# A two-helix minibinder against UPF0178 protein DCS12_07635

The starting design is a 65-residue minibinder that lays two helices across its target, UPF0178 protein DCS12_07635 from Bacillota.

Target sequence: MRIIIDGDACPQKVREICEKAANDFGVGLIIVSDIDHYIVSDFEVIVVEQGRDSVDYKIVQIFQQGDILITQDYGLASLLLGKASAIIHTAGFFINKNNIDSLLQSRYISDKIRKQGGKSKGPSKRRKEQDENFKKCLYKVLREYMSNKKGR

Starting design: NMSEEEKEKEINKLIKEAFALRGILQDFIDKAEEEGISEEEIEEAEKYFPEFKKTLRKIFELQSQ

Binder helix 1 meets the target's charged residues Arg52, Asp53, Asp56 and Asp73, while helix 2 runs from target Ile109 past Leu104 to Gly82. Both reach target Leu79 and Tyr108.

All structures and changes in binding described here are computed, and none has been confirmed by measurement. Each round mutates the baseline, meaning the best design so far.

## Around target Leu79

Round 1. Binder Leu56 rests against target Ser78, Leu79 and Leu104. Does L56F bind more tightly than the baseline?

Prediction: No, binding is essentially unchanged, and the baseline stays. The ring trades target Leu79 for Ile100, apparently an even exchange of hydrophobic contact.

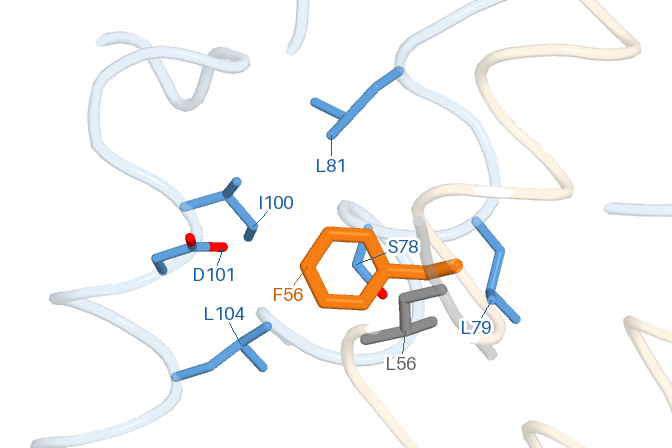
L56F beside target Ser78, Leu79, Ile100 and Leu104, with the old side chain gray, the new one orange and target residues blue. Throughout, dashed lines are the polar contacts of just the one model drawn; a bond that most other predictions lack is treated as absent in the text.

Round 2. Binder Ile15 grazes target Val60 and Leu79, Phe19 lies against Asp53, Asp56, Tyr57 and Leu79, and Leu56 sits as before. Which binds more strongly, I15L+F19M+L56R or the baseline?

Prediction: The baseline, by far. Binder Leu15 makes closer contact, but Met19 loses target Asp53, and Arg56 leaves the hydrophobic patch to pair with target Asp101. Lost nonpolar packing may be the cost, though no mutation is isolated.

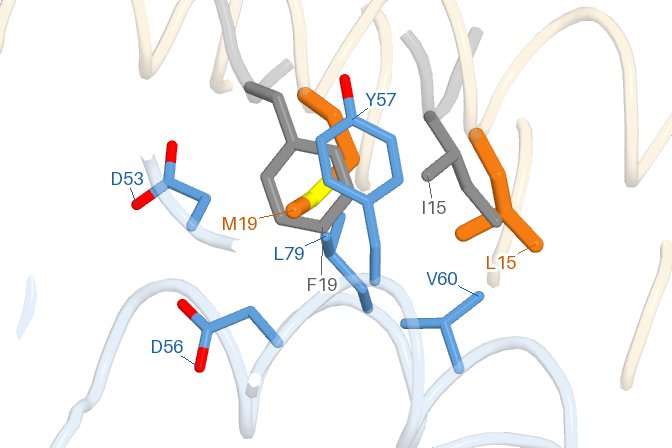
F19M and I15L with target Asp53, Asp56, Tyr57, Val60 and Leu79.

Round 3. Binder Phe60 covers target Leu81, Gly82 and Lys97. Would swapping to F60V improve our hit?

Prediction: No, a large setback. Valine only brushes target Ser78, and is probably too short to cover the surface that the ring spans.

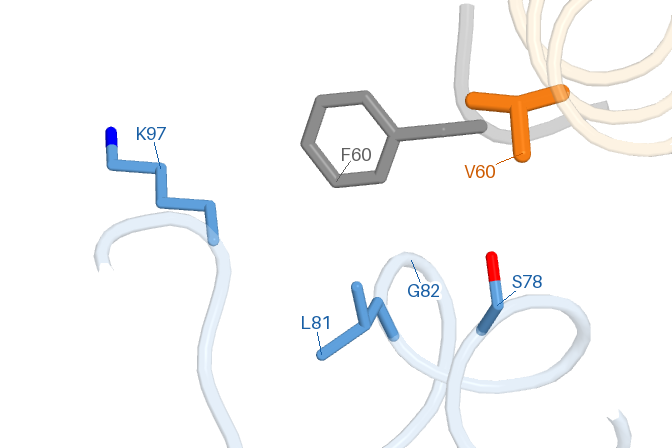
F60V with target Ser78, Leu81, Gly82 and Lys97.

Round 4. Binder Leu25 leans on target Tyr108, Ala32 skims Lys115, and Phe60 reaches Leu81, Gly82 and Lys97. Could L25P+A32K+F60L give a tighter hold?

Prediction: No, a far looser hold, with no reliable placement on the target. Proline may disrupt helix 1, and losing the ring may also hurt, but the effects cannot be separated.

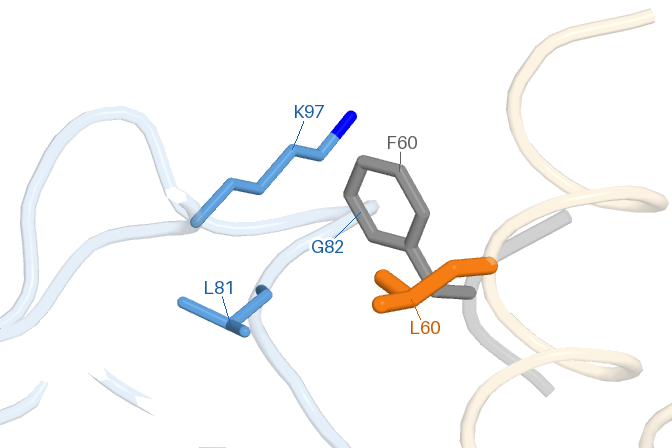
F60L with target Leu81, Gly82 and Lys97.

## The acidic cluster and the flanking surfaces

Round 5. Binder Arg22 forms salt bridges with target Asp53, Asp56 and Asp73. With R22Y, would the binder hold on more firmly?

Prediction: No, less firmly. Tyrosine hydrogen-bonds to target Asp73 and touches Gly75 and Tyr108, but the salt bridges disappear. These clustered carboxylates likely need a positive partner.

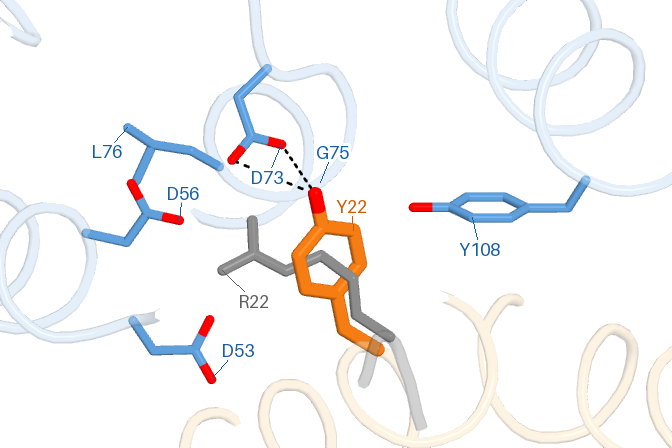
R22Y with target Asp53, Asp56, Asp73, Gly75 and Tyr108.

Round 6. Binder Glu35 has no lasting target contact, Glu46 grazes target Ile109, and Phe49 nestles against Leu104, Gln105, Tyr108 and Ile109. Is E35D+E46M+F49E favourable or unfavourable for binding?

Prediction: Unfavourable. Binder Asp35 stays uninvolved and Met46 makes only glancing contacts. Glu49 hydrogen-bonds to target Ser110 and nearby backbone, while binder Leu25, Ile29 and Phe52 all lose target Tyr108. Placing a charge in this hydrophobic site is a plausible cause.

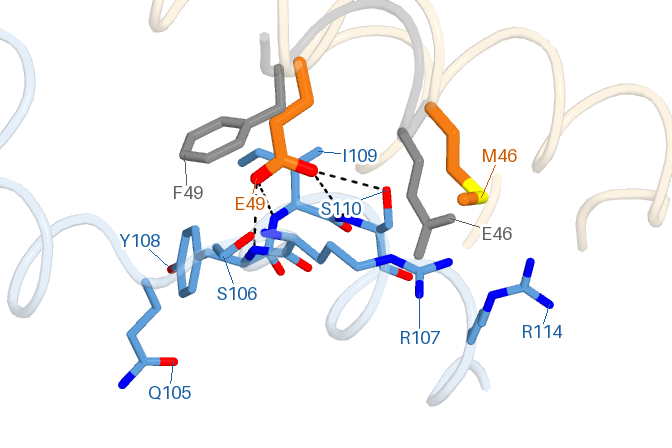
F49E and E46M with target Gln105, Arg107, Tyr108, Ile109, Ser110 and Arg114.

Round 7. Binder Ala18 just reaches target Leu79. Does A18L bind more tightly?

Prediction: No, binding is far weaker, and the complex has no dependable pose. There may be too little room for leucine here.

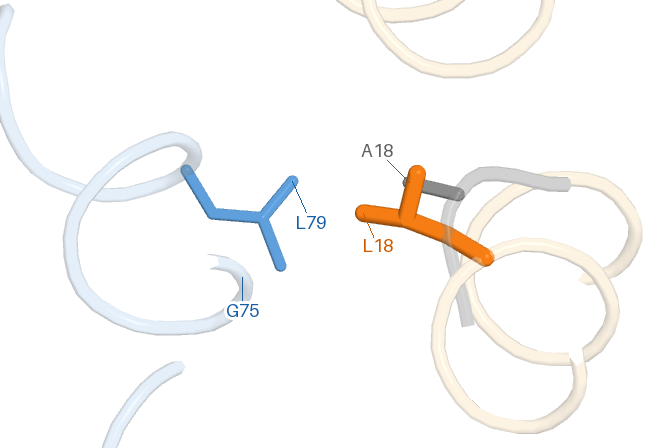
A18L with target Gly75 and Leu79.

Round 8. Binder Ile15 lightly touches target Val60 and Leu79, and Glu33 skims Lys115. Which binds more strongly, I15E+E33P or the baseline?

Prediction: The baseline, by a wide margin. The variant cannot be placed with confidence. A charge beside hydrophobic residues or a proline within the helix could be responsible.

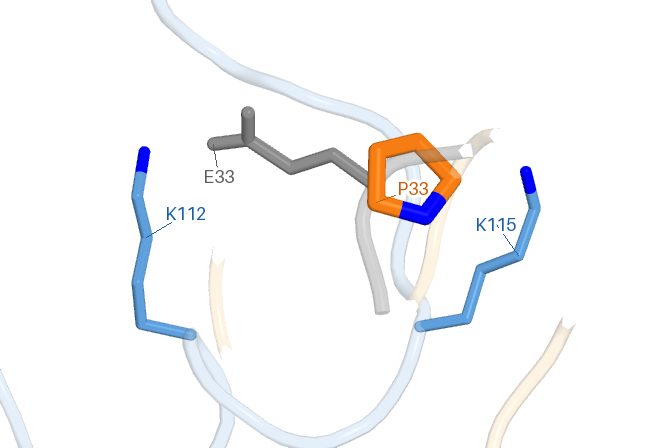
E33P near target Lys112 and Lys115, with the variant laid onto the earlier design's pose.

Round 9. Binder Arg22 pairs with the target's aspartates, while Gln63 hydrogen-bonds to the backbone of target Leu79 and Gly82 and touches Lys83. Would R22K+Q63R improve our hit?

Prediction: No, a lateral change, so the baseline stays. Binder Lys22 keeps the salt bridges and adds target Gly75. Arg63 loses the bond to target Gly82 and brings like charge near Lys83, so gains and losses may cancel.

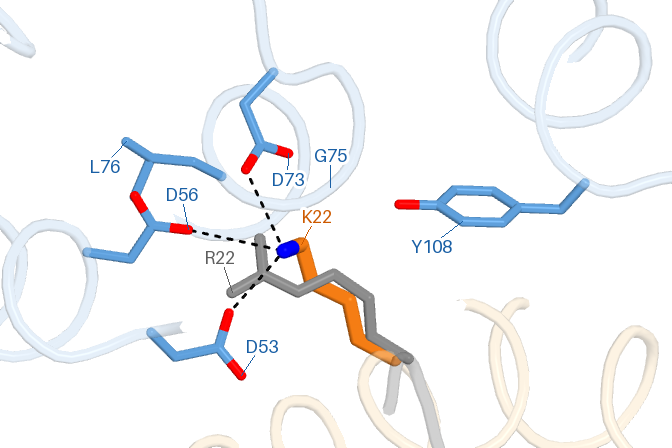
R22K with target Asp53, Asp56, Asp73 and Gly75.

Round 10. Binder Arg22 again starts at the aspartates, and Ile29 rests on target Tyr108. Could R22K+I29V give a tighter hold?

Prediction: Yes, a tighter hold, and this becomes the baseline. Binder Lys22 behaves as in round 9, Val29 touches both target Arg107 and Tyr108, and binder Glu33 gains a salt bridge with Arg107. The smaller valine may let the helix settle better, but neither mutation is tested alone.

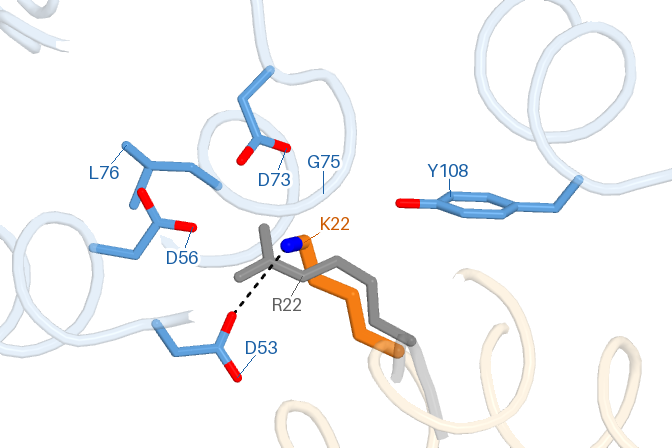
R22K with target Asp53, Asp56, Asp73, Gly75, Leu76 and Tyr108.

## The two ends of the interface

Round 11. Binder Ile15 now contacts target Val60, Glu33 pairs with target Arg107, and Glu39 has no regular partner. With I15P+E33D+E39Y, would the binder hold on more firmly?

Prediction: No, much less firmly. None of the new residues keeps a stable target contact, and binder Val29 loses target Arg107. Proline may distort helix 1, and aspartate may be too short for the salt bridge.

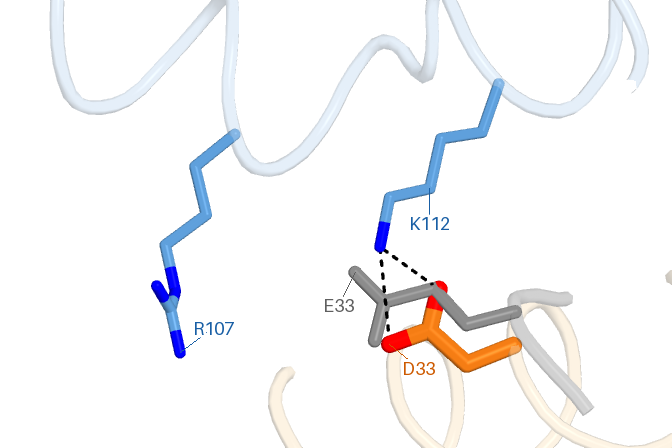
E33D with target Arg107 and Lys112.

Round 12. Binder Ile59 sits at the edge of target Leu79. Is I59F favourable or unfavourable?

Prediction: Strongly unfavourable. The ring presses against target Leu79, but binder Gln63 loses its backbone hydrogen bonds and Lys22 loses target Gly75. The extra bulk probably pushes the helix end away.

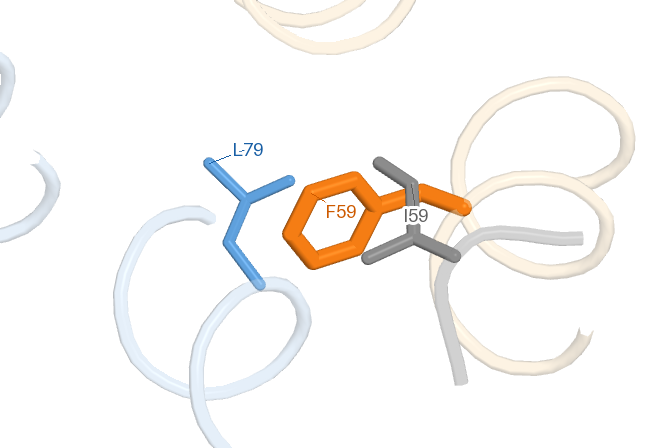
I59F with target Leu79.

Round 13. Binder Glu46 brushes target Ile109 and Arg114. Does E46Q bind more tightly?

Prediction: No, binding is essentially unchanged, and the mutation is not kept. Glutamine settles against target Ile109, and the charge seems to matter little.

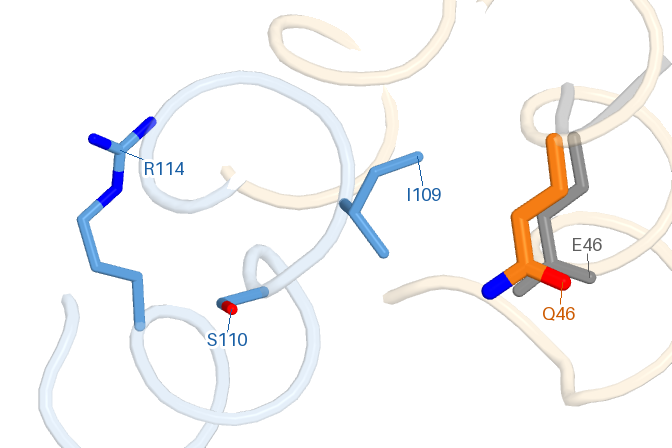
E46Q with target Ile109, Ser110 and Arg114.

Round 14. Binder Glu33 pairs with target Arg107, Ile59 grazes Leu79, and Phe60 covers Leu81, Gly82 and Lys97. Which binds more strongly, E33D+I59W+F60Q or the baseline?

Prediction: The baseline, by far. Binder Asp33 switches to target Lys112, Trp59 meets Leu79, and Gln60 gives up the ring's contacts for a hydrogen bond to the Ser78 backbone. Binder Gln63 again loses its hydrogen bonds. The problems suspected in rounds 3 and 12 may combine here.

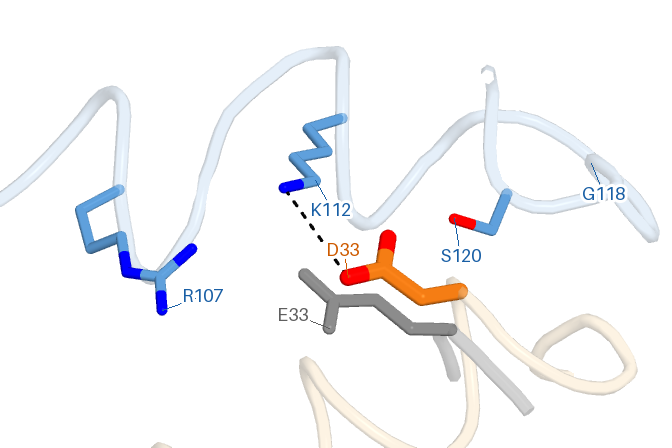
E33D with target Arg107, Lys112, Gly118 and Ser120.

## The helix carrying target Tyr108

Round 15. Binder Gln26, originally hydrogen-bonded to target Arg107, now only skims Arg107 and Tyr108. Would Q26E improve our hit?

Prediction: Yes, an improvement, and it is carried forward. Glutamate forms a salt bridge with target Arg107, and both touches and hydrogen-bonds to Tyr108. Binder Glu33 loses its own bridge to Arg107, suggesting that position 26 is the better place for that charge.

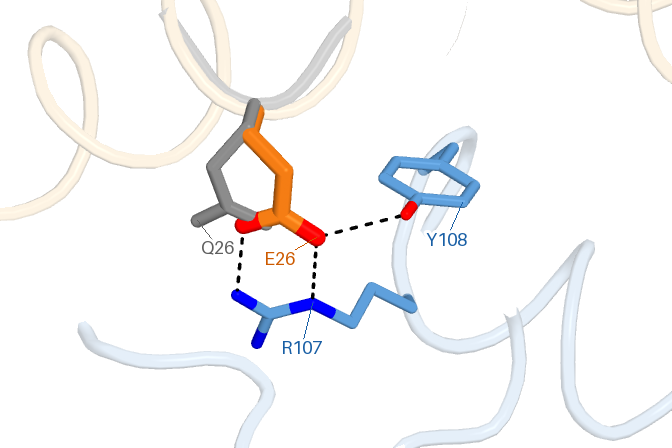
Q26E with target Arg107 and Tyr108.

Round 16. Binder Phe49 lies against target Leu104, Gln105, Tyr108 and Ile109, Lys53 has no steady partner, and Leu56 contacts target Ser78 and Leu79. Could F49L+K53M+L56A give a tighter hold?

Prediction: Yes, a tighter hold, and all three enter the baseline. Binder Leu49 keeps the ring's partners, Met53 reaches target Asp101, and Ala56 makes only faint contact. Binder Ile15 and Ala18 close on target Leu79, and Phe52 moves from target Tyr108 to Gly75. Smaller side chains may allow closer seating, though the credit cannot be divided.

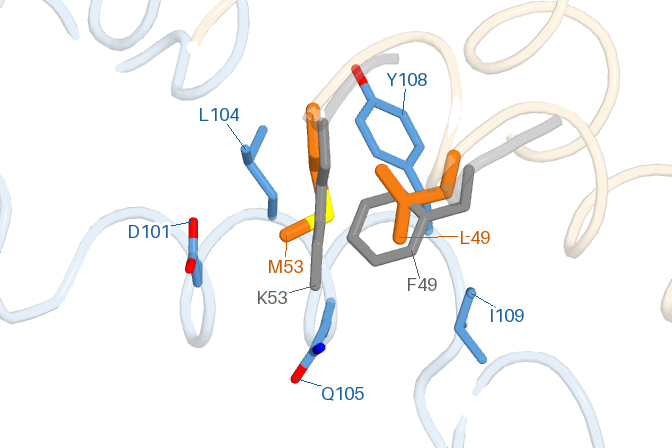
F49L and K53M with target Asp101, Leu104, Gln105, Tyr108 and Ile109.

Round 17. Binder Glu46 now rests on target Ile109. With E46Q, would the binder hold on more firmly?

Prediction: No, about as firmly as before, so the baseline stays. Glutamine keeps that contact, again suggesting that the charge is dispensable.

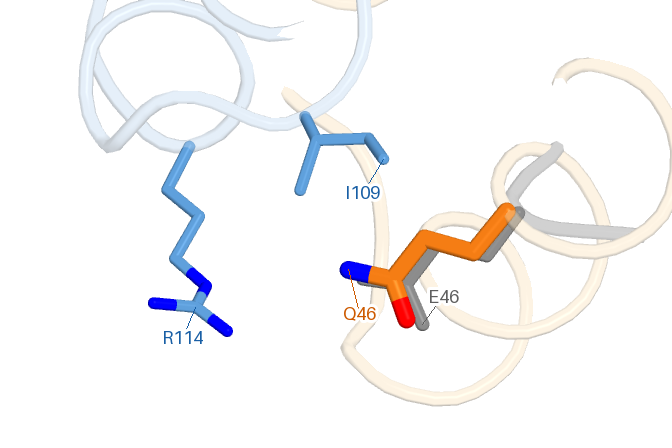
E46Q with target Ile109 and Arg114.

## What this target wants

The best design comes from round 16 and carries R22K+Q26E+I29V+F49L+K53M+L56A. It is predicted to bind far better than the start, with a confidently modelled interface.

Final design: NMSEEEKEKEINKLIKEAFALKGILEDFVDKAEEEGISEEEIEEAEKYLPEFMKTARKIFELQSQ

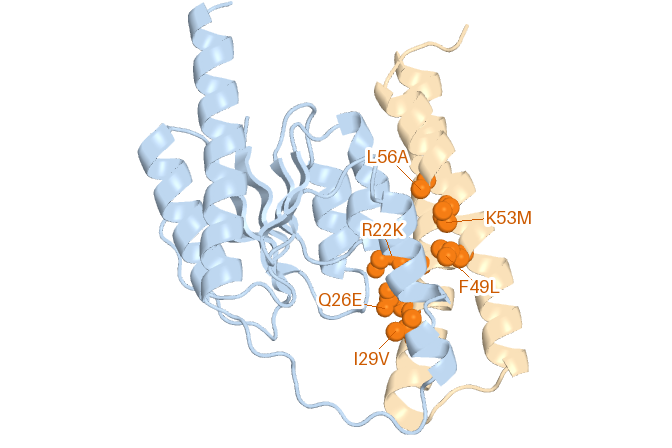
The final complex, with the target pale blue, the binder pale orange and side chains that differ from the start as orange spheres.

On binder helix 1, the predictions favor a positive residue at 22 for the target's aspartates and glutamate at 26 for target Arg107 and Tyr108. Binder Asp27 and Asp30 pair with target Arg52, though neither is varied.

They also favor hydrophobic side chains of fitting size. Binder Ile15, a small Ala18 and Phe19 gather around target Leu79, while Leu25, Val29 and Leu49 surround target Tyr108. Binder Phe60 covers target Leu81 and Gly82, with Gln63 bonding to the neighbouring backbone. Position 56 tolerates phenylalanine and, alongside other mutations, alanine, while 46 accepts glutamate or glutamine.

The predictions argue against added bulk at binder positions 18 and 59, and against losing the charge at 22 or the ring at 60. Prolines in helix 1 and charges at 15, 49 or 56 also look risky, although these appear only in combination with other mutations.